# Editing a minibinder against a STAS-like domain

The surface this binder covers is made mostly of loops, with the edges of a few helices among them. It belongs to a STAS-like domain-containing protein from Gammaproteobacteria, and it mixes exposed hydrophobic side chains with polar groups and stretches of accessible backbone.

The target sequence: MSEKIAEFDIGIDFNAFPGGRFIADGPASGEEFRDQHLARLVAENDKVVIYFDNAMGYGSSFLEEAFGGLVRKKIIAREELLKKLDLRTEQDSVKNSVIEYIKKA

The starting binder, 64 residues long: MPPLTEEERRELLAQFRRHARRVPRFFRRQEERLRGEDAERYLRAAYNFFRRAESNPDFVLFDR

Folding the sequences together gives this model.
Amino acid sequence: MSEKIAEFDIGIDFNAFPGGRFIADGPASGEEFRDQHLARLVAENDKVVIYFDNAMGYGSSFLEEAFGGLVRKKIIAREELLKKLDLRTEQDSVKNSVIEYIKKA
Amino acid sequence: MPPLTEEERRELLAQFRRHARRVPRFFRRQEERLRGEDAERYLRAAYNFFRRAESNPDFVLFDR
């Protein structure tokens, strides 16, 4: 059994200061993160490990657009995404929010 | 992306002082990547971040 695994650190590989929901809201938005990174990561890999704790923090709009938006825009099926993501953070509220956004998208 | 105004830079510096342990560490890690337009875009992200964190009750700021 062979798995292709990608790792991505939001604070280091994208931006330490995550922004709002859409590209129109300014830099480092959830839309930008989804379209420039997440979509490719989930399409090209069996497992995607996401590190959250090197960013300064997150707003709900960023997280919902990035992760819920993958399902809403039909980039990946909900159940497949939940199985594929490994969410690495000491902040339980962030992890739980991301899972909830995916489930409700 | 327009550069920050003098007032915006002053406000950002105040936020950097408030979060001194975390911001200098993250900024130094990104320093090699920051050139010209990318640097201004990164500073704009930082300014916007702290403004949103101050005004949005749904915002999770990693203080610890």
């Amino acid at each position: 059994m062979s798995e292709k695994i990608a790792e991505f650190d939001i604070g280091i590989d994208f931006n330490a200061f995550p922004g709002g929901r859409f590209i129109a809201d300014g830099p480092a938005s959830g839309e930008e993160f989804r379209d420039q990174h997440l979509a490719r990561l989930v399409a090209e890999n069996d497992k995607v490990v996401i590190y959250f704790d090197n960013a300064m923090g997150y707003g709900s709009s960023f997280l919902e657009e990035a992760f819920g938006g993958l399902v809403r825009k039909k980039i990946i099926a909900r159940e497949e995404l939940l199985k594929k993501l490994d969410l690495r953070t000491e902040q339980d509220s962030v992890k739980n929010s991301v899972i909830e956004y995916i489930k409700k998208a | 992306m327009p550069p920050l105004t003098e007032e915006e830079r002053r406000e950002l510096l105040a936020q950097f002082r408030r979060h001194a342990r975390r911001v200098p560490r993250f900024f130094r890690r990104q320093e090699e990547r920051l050139r010209g337009e990318d640097a201004e875009r990164y500073l704009r992200a930082a300014y916007n971040f702290f403004r949103r964190a101050e005004s949005n009750p749904d915002f999770v700021l990693f203080d610890r």

The binder has three helices and a tail. Its third helix lies across the target's Phe17 and Pro27, and the tail runs alongside the target's Met56 to Gly59. Each design edits the template, meaning the best binder so far, and is compared with it. The structures and binding effects described here, however plausible, come from computation and have not been measured.

1. N48P replaces an asparagine in the binder's third helix that only grazes the target's Asp25, Gly26 and Pro27. The edit is computed to be strongly unfavorable, and the binder can no longer be placed reliably on the target. Proline lacks the backbone hydrogen that a helix needs, so it probably distorts a segment carrying much of the interface.

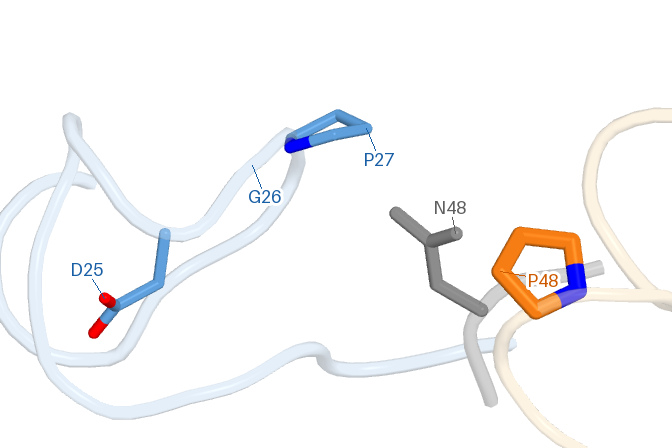
N48P near the target's Asp25, Gly26 and Pro27, with the old side chain in gray, the new one in orange and target residues in blue. Throughout, dashed lines are the polar contacts of just the one model drawn; some don't hold up in repeat predictions, and the text doesn't count them.

2. E37P, Y42F and F59V come together. The binder's Glu37 sits in a loop with no lasting target contact. Its Tyr42, in the third helix, rests against the target's Asn15 and Phe17 and hydrogen-bonds to the Ala16 backbone, while its Phe59 lies along the target's Gly57 to Gly59. The combination is expected to help, and all three edits enter the template. Phe42 keeps the packing without the hydrogen bond, Val59 only brushes the target, and Pro37 stays clear of it. The binder's Phe26 also reaches the target's Phe17, though a few contacts elsewhere lapse. Proline may stiffen its loop, but this design cannot assign the credit.

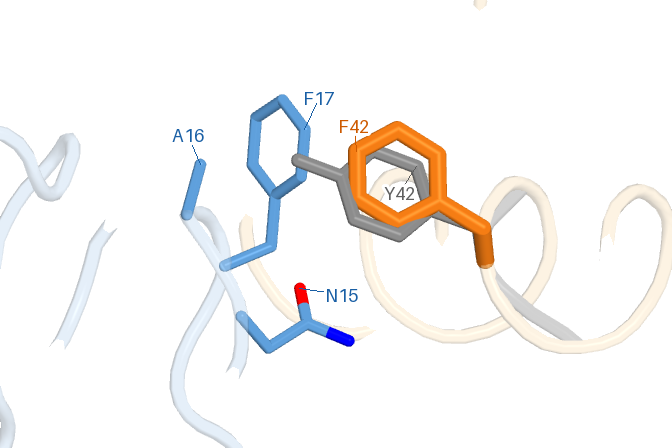
Y42F beside the target's Asn15, Ala16 and Phe17.

3. E32R reverses a charge in the binder's second helix, at a position without a steady target partner. It comes with R41K in the third helix, where arginine leans on the target's Pro27 and forms a salt bridge with the target's own Glu32. Together they are expected to hurt badly, and no dependable binding pose emerges. Lysine keeps the charge but may lack the reach and flat tip to serve both partners. The charge reversal could also unsettle an already arginine-rich helix.

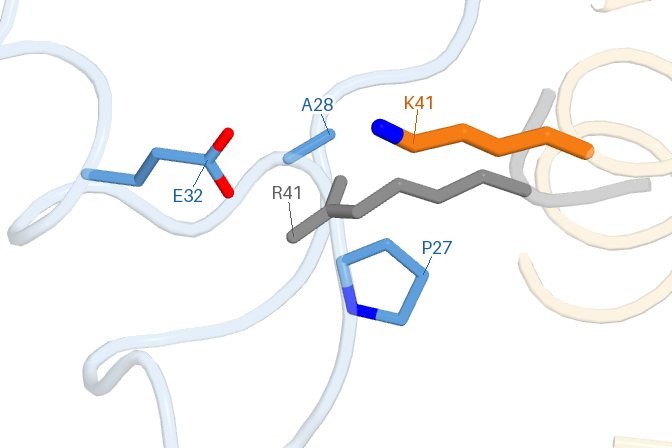
R41K with the target's Pro27, Ala28 and Glu32.

4. R22M changes an arginine in the binder's first helix that, in the current template, has no persistent contact with the target. The swap is computed to be highly unfavorable. Methionine finds no partner either, so the contacts do not explain the result.

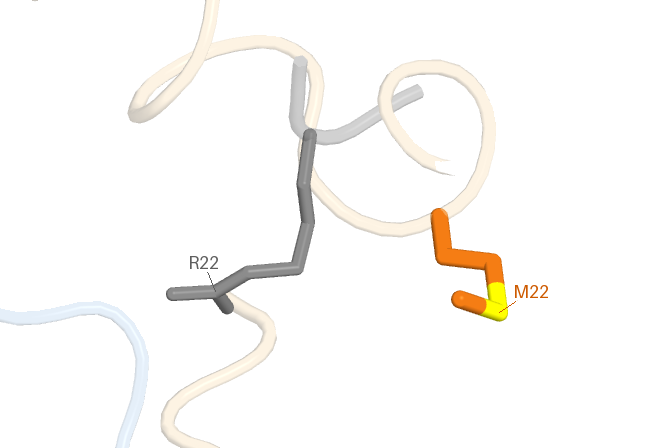
R22M, with no target residue close enough to be drawn.

5. F42Y restores the hydroxyl to the binder ring that sits against the target's Asn15 and Phe17. The effect is computed to be about neutral, and the template keeps phenylalanine. Tyrosine meets the same residues without regaining its bond to Ala16. The ring appears to be what matters, which suggests that the gain in design 2 owes more to E37P, F59V or both.

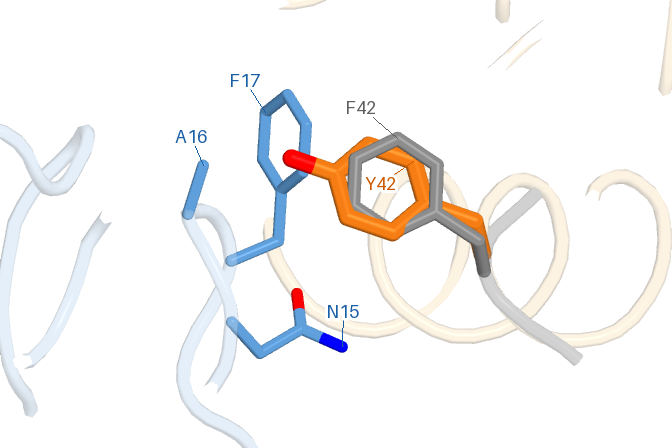
F42Y next to the target's Asn15, Ala16 and Phe17.

6. In the binder's second helix, R29V removes an arginine that hydrogen-bonds to the target's Asn54. This is expected to hurt considerably. Valine touches Ile12 and Asn54, and the binder's Gln30 picks up bonds to the target backbone, but the binder's Met1 and Arg41 leave Pro27 and its His19 leaves Met56. Losses so widely spread suggest that the binder shifts once the long polar side chain is gone.

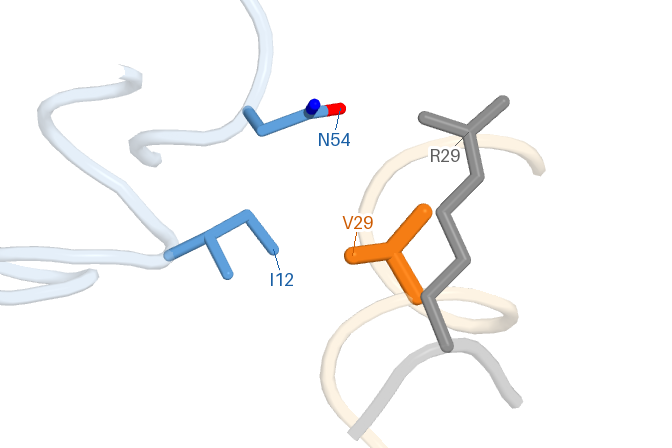
R29V near the target's Ile12 and Asn54.

7. F49L and F50W alter neighboring rings in the binder's third helix. Both phenylalanines press against the target's Phe17 and Met56, and Phe49 also covers Gly57. The pair of edits is computed to be very unfavorable, leaving the binder's position uncertain. Leucine offers less surface and tryptophan demands more room, so either could spoil a close hydrophobic fit.

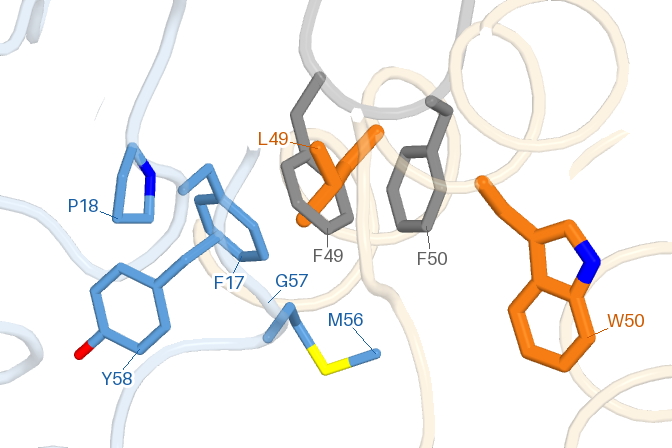
F49L and F50W among the target's Phe17, Pro18, Met56, Gly57 and Tyr58.

8. This design combines H19N, F42Y and V60S. The binder's His19, in the first helix, touches the target's Met56, and its Phe42 meets Asn15 and Phe17. Its Val60, in the tail, pairs backbones with the target's Tyr58 and nestles against Val94. A large unfavorable effect is computed. Asn19 hardly reaches Met56, Ser60 keeps the backbone bond but loses Val94, and the binder's Phe26 slips off Phe17. Tyr42 holds its contacts and was neutral alone, so suspicion falls on the small polar replacements facing hydrophobic partners.

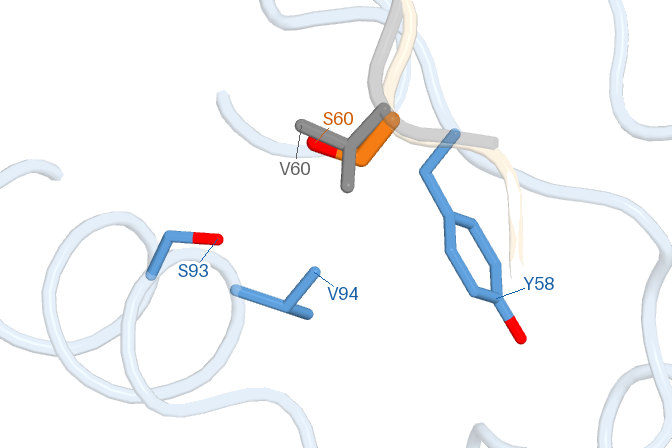
V60S beside the target's Tyr58, Ser93 and Val94.

9. A45Q lengthens a side chain in the binder's third helix, where alanine sits against the target's Pro27. The edit is expected to hurt a great deal. Glutamine contacts Phe17 instead, the binder's Met1 and Arg41 come away from Pro27, and the salt bridge to the target's Glu32 breaks. A new backbone contact from the binder's Arg33 does not compensate. The extra bulk probably props the helix away from Pro27.

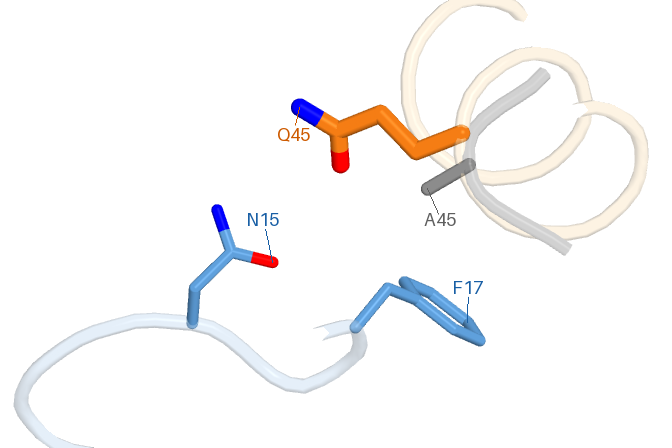
A45Q with the target's Asn15 and Phe17.

10. F26L trades a ring for a branched chain in the binder's second helix, where phenylalanine lies on the target's Ala16 and Phe17. The trade is computed to be markedly unfavorable. Leucine touches Ile12 instead, and the binder loses both Arg29's bond to Asn54 and Met1's contact with Pro27. Hydrophobicity alone seems insufficient here, perhaps because it takes a broad ring to span the patch.

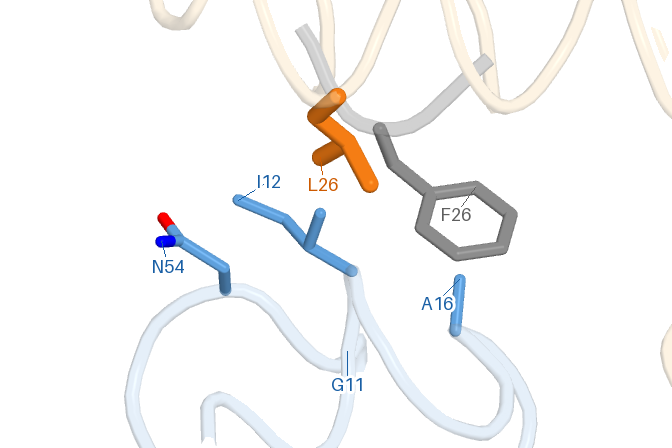
F26L near the target's Gly11, Ile12, Ala16 and Asn54.

11. A45V, N48Q and R52E all fall in the binder's third helix. Ala45 touches the target's Pro27, Asn48 skims Asp25 to Pro27, and Arg52 lies over Gly19. The set is expected to hurt substantially. Val45 still meets Pro27 and Gln48 brushes it, but Glu52 has no steady partner. The binder's Arg41 and Arg44 both lose Pro27, and the salt bridge goes too. Crowding by valine is one possible cause, and a new negative charge near the target's Asp25 is another.

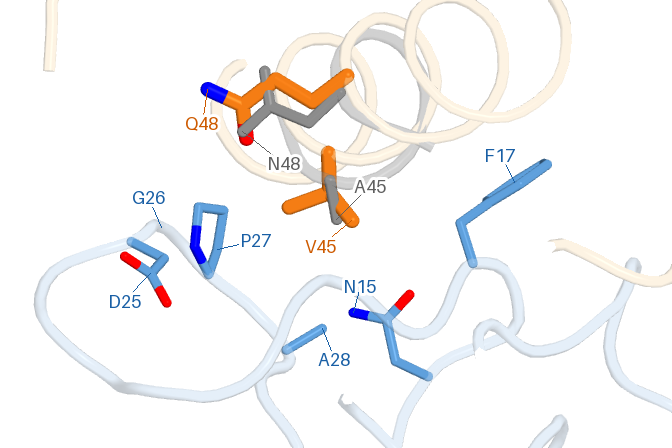
A45V and N48Q with the target's Asn15, Phe17 and Asp25 to Ala28.

12. A45N puts a short amide in place of the binder alanine that faces the target's Pro27. This edit is computed to be strongly unfavorable. Like glutamine, asparagine ends up against Phe17, while the binder's Arg41 and Arg44 release Pro27 and the salt bridge disappears. Even the shorter amide looks too large for the gap.

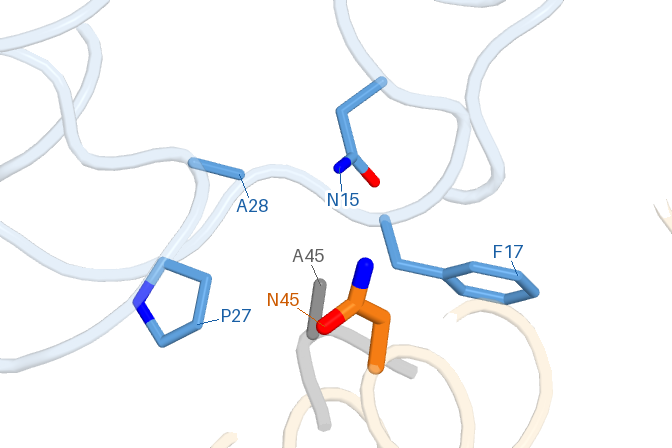
A45N among the target's Asn15, Phe17, Pro27 and Ala28.

13. R44K exchanges one positive side chain for another in the third helix, where the binder's arginine rests on the target's Pro27. It is expected to hurt severely. Lysine makes no lasting contact, the binder's Met1 and Arg41 also lose Pro27, and the bridge to the target's Glu32 opens. Since the charge is unchanged, arginine's length and flat guanidinium group probably help hold this edge together.

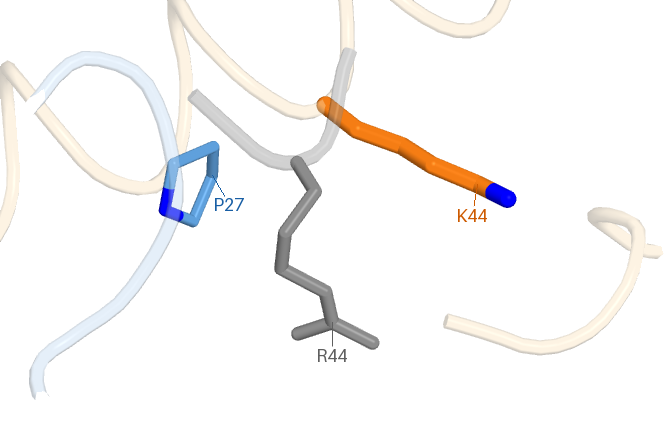
R44K beside the target's Pro27.

14. F62Y adds a hydroxyl to a ring in the binder's tail. The phenylalanine is surrounded by the target's Phe52, Asp53, Met56, Gly57, Tyr58, Gln91 and Val94, and its backbone bonds to that of Met56. The edit is computed to be favorable and joins the template. Tyrosine keeps all of this and adds a hydrogen bond to the target's Thr89, while the binder's Val60 and Leu61 now engage Gln91. The pocket seems to suit a ring with a polar tip, which may settle the rest of the tail.

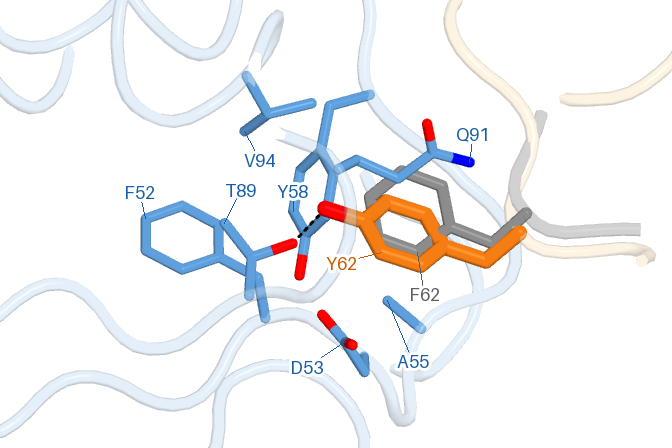
F62Y among the target's Phe52, Asp53, Tyr58, Thr89, Gln91 and Val94.

15. A45L and A46V enlarge the binder alanines that face the target's Pro27 and Phe17, respectively. Alongside them, D58N neutralizes a tail aspartate that hydrogen-bonds to the target's Ser60. The three are expected to hurt heavily, and the model finds no convincing placement for the binder. Added bulk under the helix would fit the earlier results at position 45, although the other edits may share the blame.

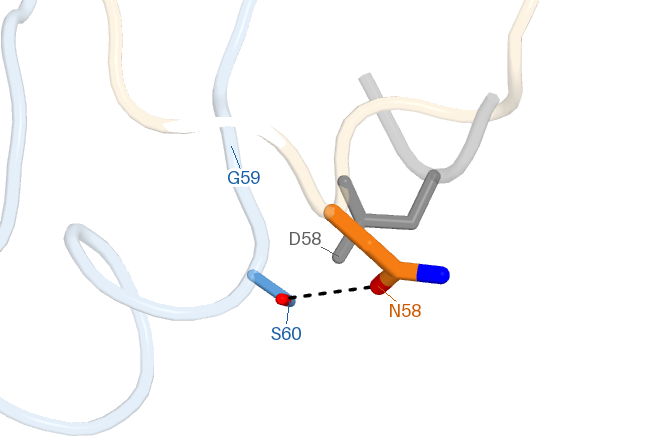
D58N near the target's Gly59 and Ser60.

16. H19L and V23Y change two binder residues that touch the target's Met56, one in the first helix and one in the loop after it. The result is computed to be very unfavorable. Tyr23 stays on Met56, but Leu19 has no steady contact, and the binder's Arg29 loses Asn54. New contacts from its Phe27 to the target's Phe17 and its Tyr62 to Asp53 do not make up the difference. The large tyrosine may be pushing the first helix away.

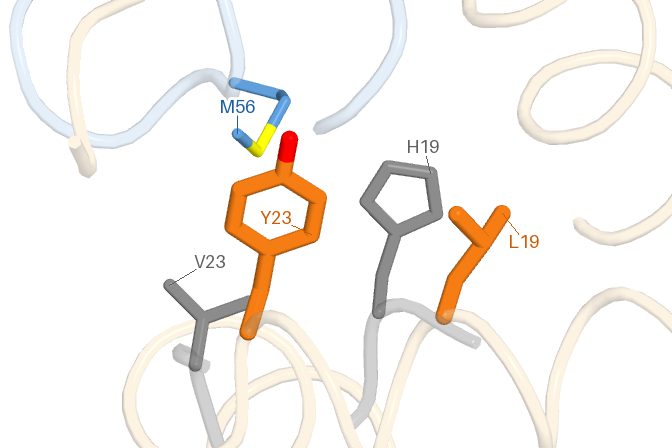
V23Y and H19L around the target's Met56.

17. Here H19L is paired with R64P. The binder's His19 touches the target's Met56, while Arg64, at the tip of the tail, has no regular partner. This pairing is expected to help, and it becomes the template. Leu19 reaches both Phe17 and Met56, and Pro64 settles against Asn54 and Met56. The binder's Arg33 gains a bond to the target's Phe14 backbone, while its Val23 and Tyr62 give up packing against Met56. Both new side chains plausibly suit this hydrophobic patch, though neither is tested alone. Leucine is evidently tolerated here, which points toward V23Y as the trouble in design 16.

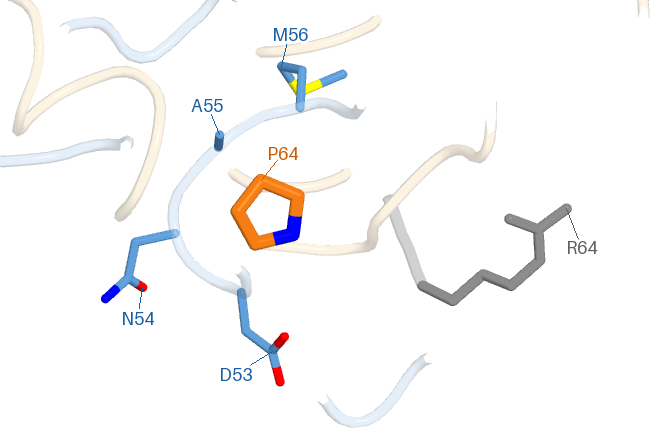
R64P along the target's Asp53, Asn54, Ala55 and Met56.

18. A45S adds a hydroxyl to the binder alanine lying against the target's Pro27. It is expected to make little difference, so the template keeps alanine. Serine preserves the Pro27 contact and hydrogen-bonds to the target's Asn15. It appears small enough to fit where the amides did not, but the new bond brings no clear gain, perhaps because it only replaces bonds to water.

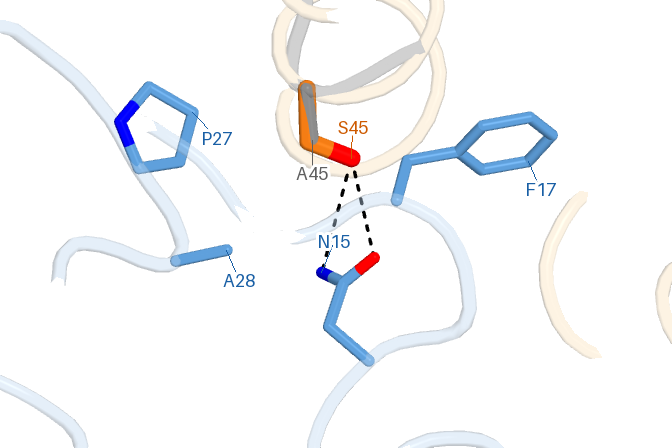
A45S with the target's Asn15, Phe17, Pro27 and Ala28.

The best binder overall is design 17, which carries H19L, E37P, Y42F, F59V, F62Y and R64P. It is computed to be far more favorable than the start, and its interface is predicted with confidence.

Its sequence: MPPLTEEERRELLAQFRRLARRVPRFFRRQEERLRGPDAERFLRAAYNFFRRAESNPDVVLYDP

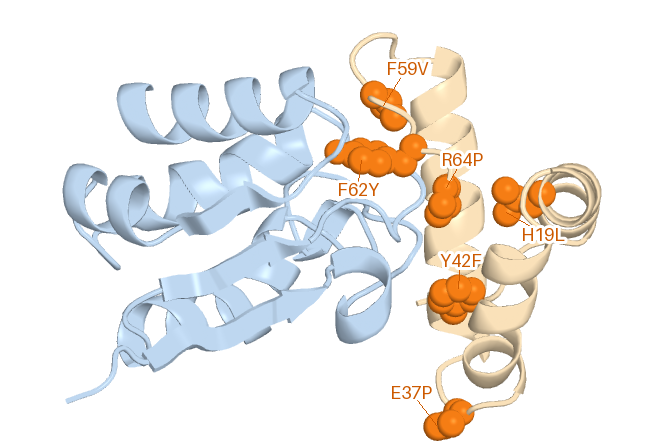
The final complex, with the target in pale blue, the binder in pale orange and the side chains that differ from the start as orange spheres.

For this target, the predictions favor a hydrophobic cover over its Phe17 and Met56. The binder supplies it with phenylalanines at 26, 49 and 50, either phenylalanine or tyrosine at 42, and alanine at 46. Leu19 and Pro64, favorable as a pair, extend that cover.

Around the target's Pro27, the predictions favor a close approach, with alanine or serine at binder position 45 and arginines at 41 and 44, the first bridging to the target's Glu32. In the tail, they favor backbone pairing with the target's Met56 and Tyr58, a hydrophobic residue at 60 against Val94, and tyrosine at 62 reaching Thr89.

The models argue against proline in the middle of the third helix, anything larger than serine at 45, and resizing the central rings. They also discourage treating the binder's arginines as spare: replacing Arg22, Arg29 or Arg44 alone is predicted to carry a large cost, even when the replacement keeps the charge or the arginine has no steady contact to lose.